# Substitutions in a nanobody modelled against a *Polaromonas* DUF4156 domain-containing protein

Target sequence: MAGLAALLSACVAPGSQLESPPQTVQLDGHAYRVEQITASTWSAQAPRHLPDGPQKKANLVRAIEKASSCKVTDSSYGAGGVALNAQVDCGSRLKN

Starting nanobody, numbered sequentially along the chain: QVQLQESGGGLEQAGDSLRLSCAASGLTVSDYDMGWFRQAPGKEREFVAYIDWSGGITYYTNSVKGRFTISRDNAKNTVYLQMNSLKPEDTAVYYCARYLIGGDYSDESNVRYWGQGTQVTVSS

Predicted complex (target, then binder):
Amino acid sequence: MAGLAALLSACVAPGSQLESPPQTVQLDGHAYRVEQITASTWSAQAPRHLPDGPQKKANLVRAIEKASSCKVTDSSYGAGGVALNAQVDCGSRLKN
Amino acid sequence: QVQLQESGGGLEQAGDSLRLSCAASGLTVSDYDMGWFRQAPGKEREFVAYIDWSGGITYYTNSVKGRFTISRDNAKNTVYLQMNSLKPEDTAVYYCARYLIGGDYSDESNVRYWGQGTQVTVSS
């Protein structure tokens, strides 16, 4: 229990860690932005100019799956269909 | 850890100007949509101003349009709220916010990180 170890713990500045920037996934010539929220929860945003439709919605799912390397298992679209929030399943990733 | 630290609040007279700053650490402000909310005594926290991650899109609540301006300085990793023509109704604690990507800018459930708040008091 050296005072140096206690100082090291006290000197750690949790707010100094840089959060990873959003990822960009190119799909159908458009850049989708993707952010991990928790270990299993992700968000994606389509370009604002894209019209609503099944292709944009499918690409939001594909953007999350490509960025996370996991399968989307549950999702909900934000207002206007611009964003998607999703749960992913990465399998037994830690135990094997 | 992400931290948003507001500063610049104080006591002002009606008609005065004040600039709030929100210094970020643990994130790069130009990667995210950012905003300001405020909470007056006894009231719900309400949306004030929004700036998107590109810096090209801004929105304001109706009561502050033409008087308040949101901006940012990417080199200082800081978001600003310039408040001109202050009114007693602007008295509140002002909070800096980092939004989840996407989502409705006026909905505080889309805010992932909040600052601690800075008090602005405007007397008549």

All structures and effects described here were computed, and none was measured experimentally.

## 1. I101Q and R112H

In the computational screen, I101Q and R112H, both in CDR3, were predicted to weaken binding relative to the starting design. Neither sequence could be placed reliably on the target, so no contacts explained the difference. The starting design remained the template, the best design so far, on which the next variant was built.

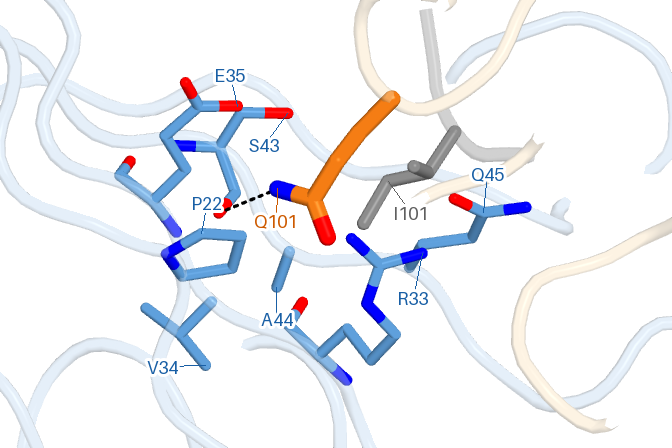
I101Q near target Pro22, Glu35 and Gln45, with the old side chain gray, the new one orange and target residues blue. In every panel, a dashed line is a polar contact in that particular model; only those that persist from model to model count as bonds in the text.

## 2. Y32W and I101A

If the binder took on Y32W in CDR1 and I101A in CDR3, its engagement with the target was expected to be enhanced. A well-defined complex now emerged. Trp32 rested against target Pro21, Pro22 and Glu35, while the backbone of Ala101 hydrogen-bonded to target Glu35 and Gln45. A broad indole suits proline rings, and the smaller alanine may have let CDR3 approach the target's strands, although the two effects could not be separated. This variant became the template.

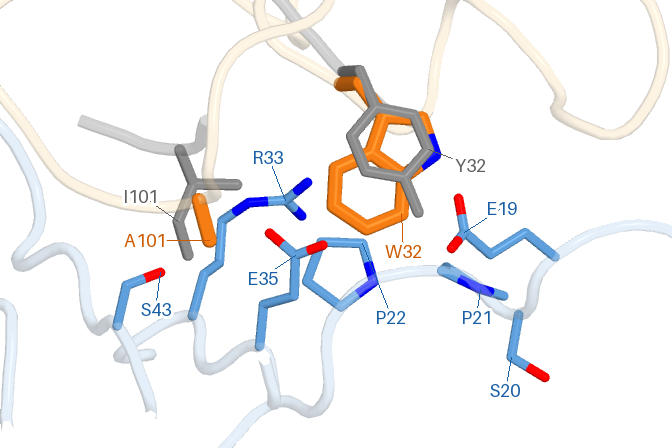
Y32W and I101A with target Pro21, Pro22, Glu35 and Ser43.

## 3. D33N and L100Y

With D33N in CDR1 and L100Y in CDR3, predicted binding fell sharply. In the template, binder Asp33 formed a salt bridge with target Arg48 and a hydrogen bond to Gln45, and Leu100 lay against target Ile37. The variant had no dependable placement. Asparagine lacks the charge for that bridge, and tyrosine may have been too bulky beside Ile37. Both substitutions were discarded.

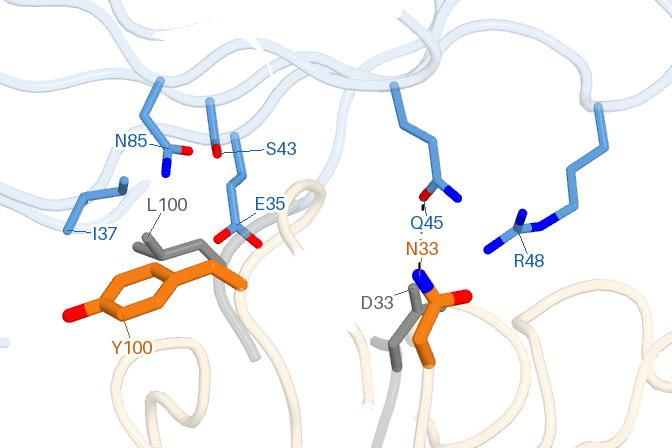
D33N and L100Y with target Ile37, Gln45 and Arg48.

## 4. G103D and R112K

The CDR3 substitutions G103D and R112K were predicted to weaken binding, and the template was kept. Gly103 had only grazed target Ala83, whereas Arg112 had formed salt bridges with target Glu19 and Glu35 and hydrogen bonds to the backbone of Gln36 and Ile37. The variant's position was uncertain. Lysine keeps the charge but may not have reproduced the guanidinium group's network, and aspartate may have restricted the loop.

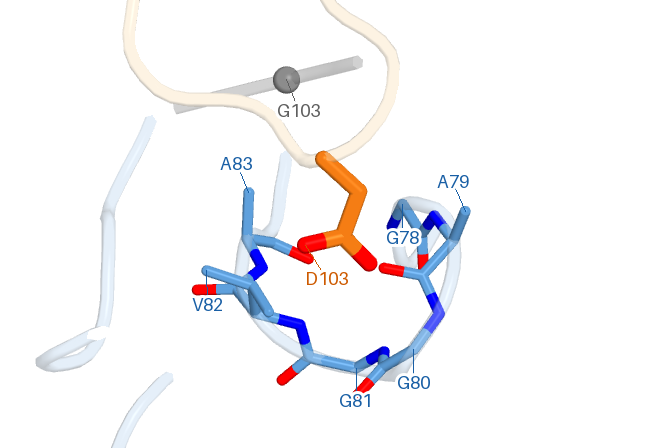
G103D, overlaid on the template's pose, near target Ala79 and Ala83.

## 5. G102H and D104E

If CDR3 carried G102H and D104E, engagement was expected to be severely impaired. The backbone of Gly102 had hydrogen-bonded to target Ser43, and Asp104 had made marginal contact with target Ala79. No convincing complex was obtained for the variant. A histidine ring may have crowded a segment lying close to the target, but the longer glutamate could also have contributed. Neither was retained.

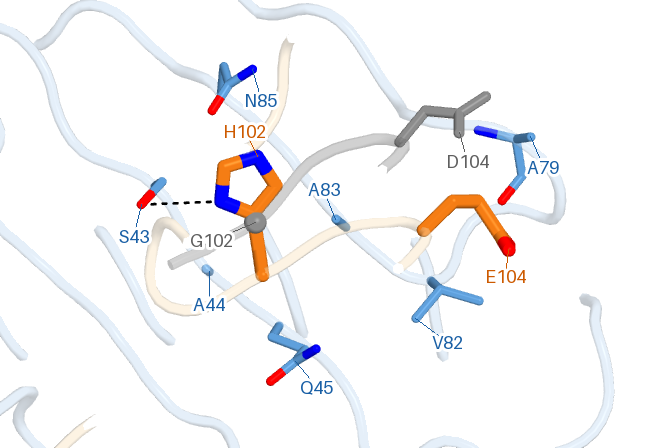
G102H and D104E near target Ser43, Ala79 and Ala83.

## 6. G26A and A101V

With G26A in CDR1 and A101V in CDR3, predicted binding rose. Ala26 preserved the glycine's main-chain hydrogen bond with target Glu19. Val101 kept the backbone bond to target Glu35, lost that to Gln45, and nestled among target Pro22, Arg33, Glu35, Ala44 and Gln45. This added packing plausibly outweighed the further loss of hydrogen bonds from binder Gly102 to target Ser43 and from binder Asn110 to target Asn85. Both substitutions entered the template.

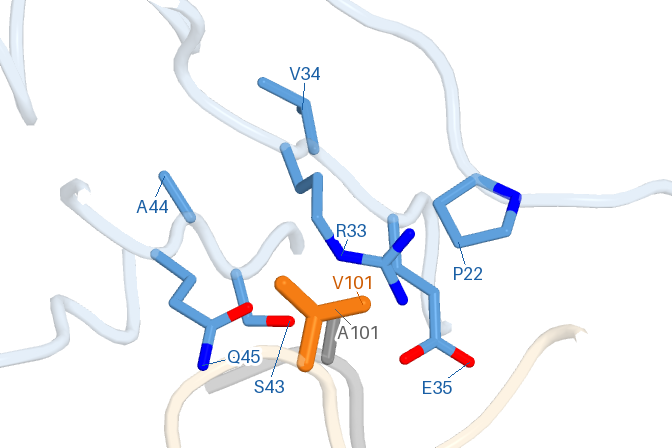
A101V among target Pro22, Arg33, Glu35, Ala44 and Gln45.

## 7. I57L and R112F

In the screen, I57L in CDR2 and R112F in CDR3 were predicted to weaken binding greatly. Ile57 had leaned against target Arg48, and Arg112 had paired with target Glu35. The variant could not be positioned with confidence. Phenylalanine offers no charge to a glutamate, making it the more obvious suspect, although leucine's different branching may also have mattered. The template stood.

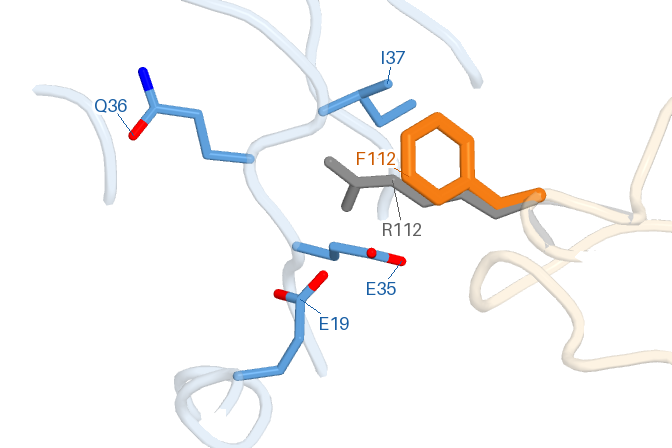
R112F, overlaid on the template's pose, near target Glu19, Glu35 and Gln36.

## 8. L27G, W32F and G103Q

If the binder took on L27G and W32F in CDR1 and G103Q in CDR3, its modelled engagement was strongly impaired. Leu27 had contacted target Glu19, Trp32 had covered target Pro21, Pro22 and Glu35, and Gly103 had brushed target Ala83. The variant lacked a clear binding mode. Both CDR1 substitutions removed nonpolar surface, a plausible cause, but the glutamine's effect was not isolated. All three were dropped.

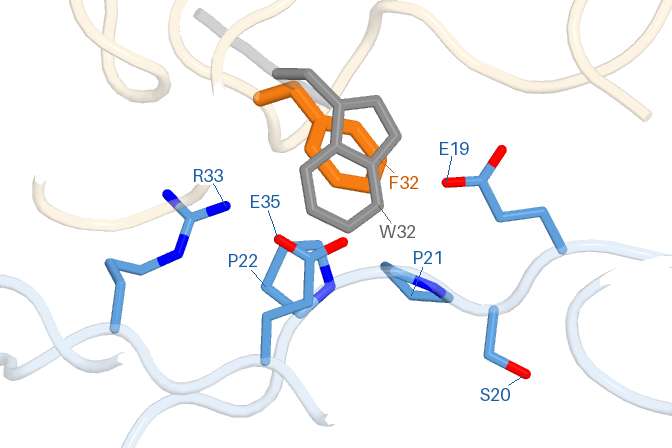
W32F beside target Pro21, Pro22 and Glu35.

## 9. W32Y and R112V

With W32Y in CDR1 and R112V in CDR3, predicted binding fell. Tyr32 still met target Pro22 and hydrogen-bonded to the Ser20 backbone, but it lacked the tryptophan's contacts with Pro21 and Glu35. Val112 made no persistent contact in place of the salt bridge to target Glu35. Binder Asp31 also shifted from target Pro21 to Pro22, and binder Asp104 left target Ala79. The new hydrogen bond apparently did not offset these losses, and the template was unchanged.

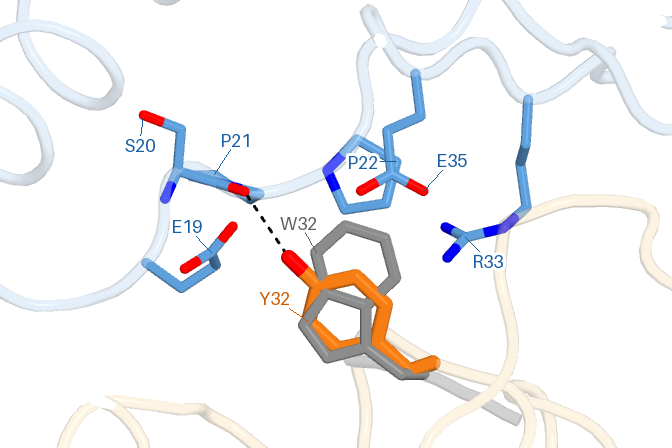
W32Y beside target Ser20, Pro21, Pro22 and Glu35.

## 10. R98L and D104A

The CDR3 pair R98L and D104A was predicted to weaken binding substantially and was not carried forward. Arg98 had formed a salt bridge with target Glu35, and Asp104 had rested against target Ala79. The variant's placement was unresolved. Removing a positive charge beside Glu35 seemed the likelier cause, though neither substitution was tested alone.

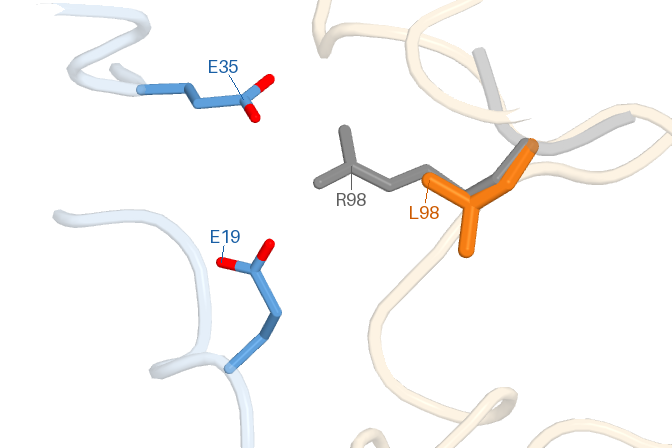
R98L, overlaid on the template's pose, near target Glu19 and Glu35.

## 11. A26H and L100T

If the binder carried A26H in CDR1 and L100T in CDR3, engagement was expected to be enhanced. His26 maintained the main-chain bond with target Glu19, an interaction available to glycine, alanine and histidine alike. Thr100 touched target Ile37 as leucine had, and binder Asp104 lost its contact with target Ala79. These contacts did not readily explain the gain. The variant became the template.

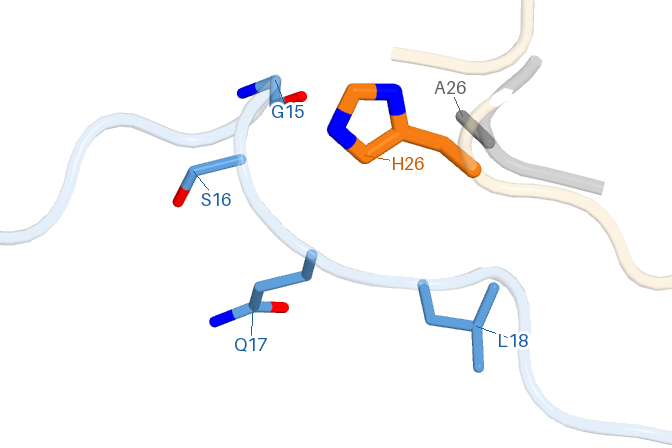
A26H near target Ser16, Gln17 and Leu18.

## 12. D31Y, T100V and Y113H

With D31Y in CDR1 and T100V and Y113H in CDR3, predicted binding rose. Tyr31 kept the backbone hydrogen bond to target Arg33 and extended the aspartate's contact with Pro21 to include Pro22. Val100 stayed against target Ile37, presenting a methyl group in place of threonine's hydroxyl. His113 gave up the tyrosine's hydrogen bond and packing with target Glu19, remaining only in slight contact, while binder Asp52 gained a salt bridge with target Arg48.

Better coverage of the prolines and the new bridge may have outweighed the loss at Glu19. All three substitutions passed into the template, without individual credit.

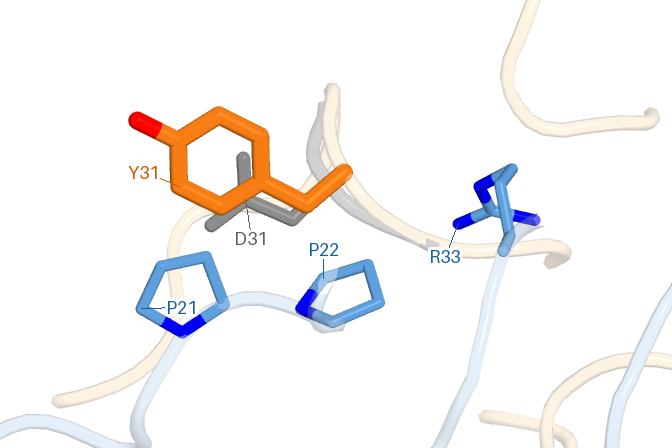
D31Y beside target Pro21, Pro22 and Arg33.

## 13. D52S and H113P

In the screen, D52S in CDR2 and H113P in CDR3 were predicted to weaken binding markedly. Asp52 had paired with target Arg48, whereas His113 had scarcely reached target Glu19. No reliable complex resulted. Serine cannot form the salt bridge, and proline may have distorted the backbone next to binder Arg112. The template was retained.

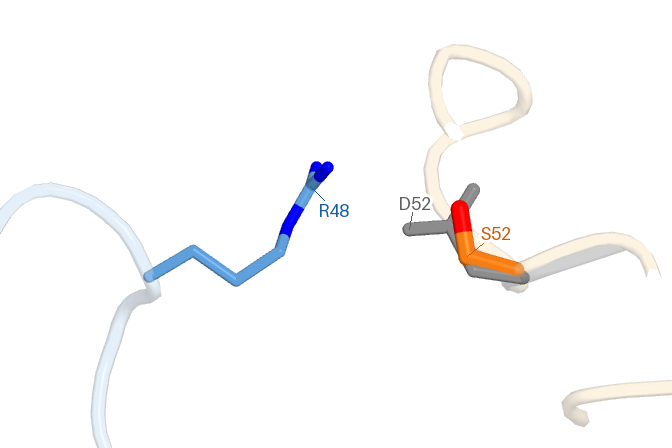
D52S, overlaid on the template's pose, near target Arg48.

## 14. Y31K and G102N

If the binder took on Y31K in CDR1 and G102N in CDR3, engagement was expected to be greatly impaired. Lys31 preserved the contact with target Pro21 and the backbone bond to Arg33 but lost Pro22. Asn102 hydrogen-bonded to target Gln45 through its backbone and also to Asn85, where glycine had only skimmed Gln45 and Ala83.

Elsewhere, binder Trp32 reached target Glu19, and binder Asp33 gained a salt bridge with target Arg33 and a hydrogen bond to Gln45. However, binder Asp52 lost its bridge to target Arg48, and binder Arg112 its bond to the target Gln36 backbone. The new polar contacts apparently did not compensate, although this exchange only partly explained so large a decline. The variant was set aside.

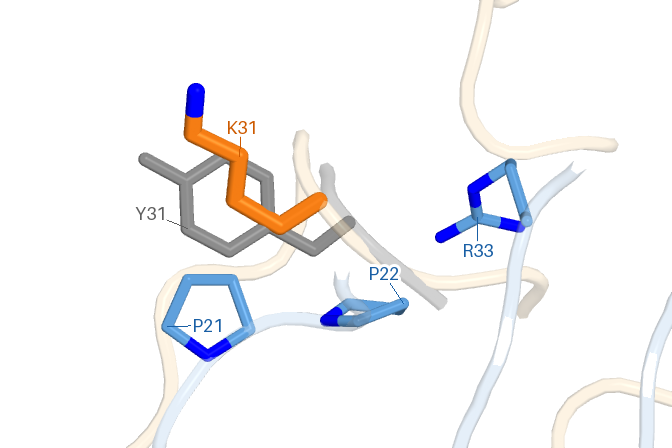
Y31K beside target Pro21, Pro22 and Arg33.

## 15. L27P, G56Y and V100L

With L27P in CDR1, G56Y in CDR2 and V100L in CDR3, predicted binding fell steeply. Leu27 had adjoined target Glu19, Val100 had adjoined target Ile37, and Gly56 had made no lasting contact. The variant could not be docked convincingly. Because earlier templates had accommodated Leu100, altered loop geometry from introducing proline or replacing glycine seemed more likely responsible. None was kept.

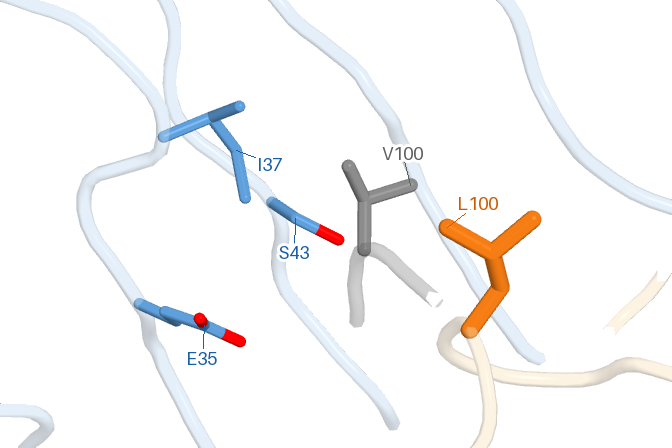
V100L near target Glu35, Ile37 and Ser43.

## 16. D33Q and D52T

D33Q in CDR1 and D52T in CDR2 were predicted to weaken binding severely. Binder Asp33 had lightly touched target Arg33 and Gln45, and Asp52 had formed the salt bridge with target Arg48. The variant's position was again uncertain. Removing both negative charges near these arginines probably reduced electrostatic complementarity, and the template stood.

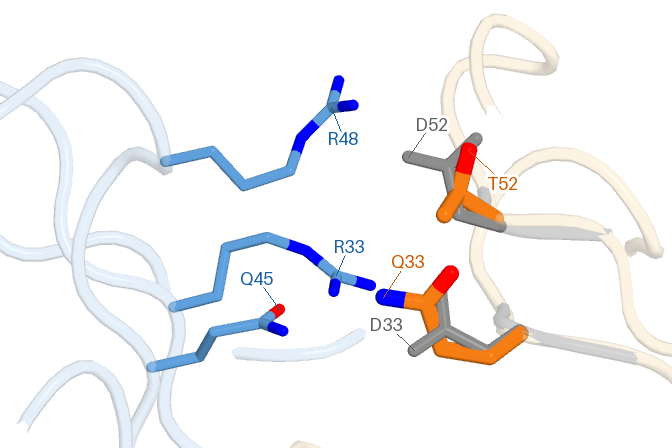
D33Q and D52T, overlaid on the template's pose, near target Arg33, Gln45 and Arg48.

## The resulting design and the target's preferences

Variant 12 was the best overall, carrying G26H, D31Y, Y32W, L100V, I101V and Y113H. It was predicted to bind far better than the starting design, through a confidently modelled interface.

Final sequence: QVQLQESGGGLEQAGDSLRLSCAASHLTVSYWDMGWFRQAPGKEREFVAYIDWSGGITYYTNSVKGRFTISRDNAKNTVYLQMNSLKPEDTAVYYCARYVVGGDYSDESNVRHWGQGTQVTVSS

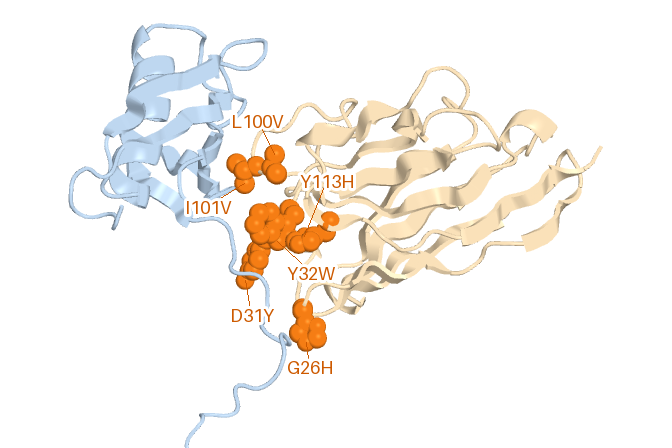
The final complex, with the target pale blue, the binder pale orange and side chains that differ from the start as orange spheres.

The predictions favored aromatic residues at binder positions 31 and 32, here tyrosine and tryptophan, over target Pro21 and Pro22. They favored compact valines in CDR3, with Val100 against target Ile37 and Val101 among target Pro22, Arg33, Glu35, Ala44 and Gln45, its backbone bonded to Glu35 and Ser43.

Complementary charges surrounded this packing. Binder Arg98 paired with target Glu19 and Glu35, Arg112 with Glu35, and Asp52 with Arg48. Binder Trp53 and Ile57 lay against target Arg33 and Arg48, respectively. Binder Val2 and Leu27 flanked target Glu19, whose main chain bonded to that of His26. This histidine also contacted target Ser16 and Gln17.

The predictions disfavored variants that replaced binder Arg98, Arg112, Asp33 or Asp52, shrank Trp32, removed Leu27, or added side chains at Gly102 or Gly103. Since every variant combined substitutions, these individual preferences remained inferences. Taken together, they favored aromatic cover for the prolines, small aliphatic side chains against the strands, and opposing charges for the target's glutamates and arginines.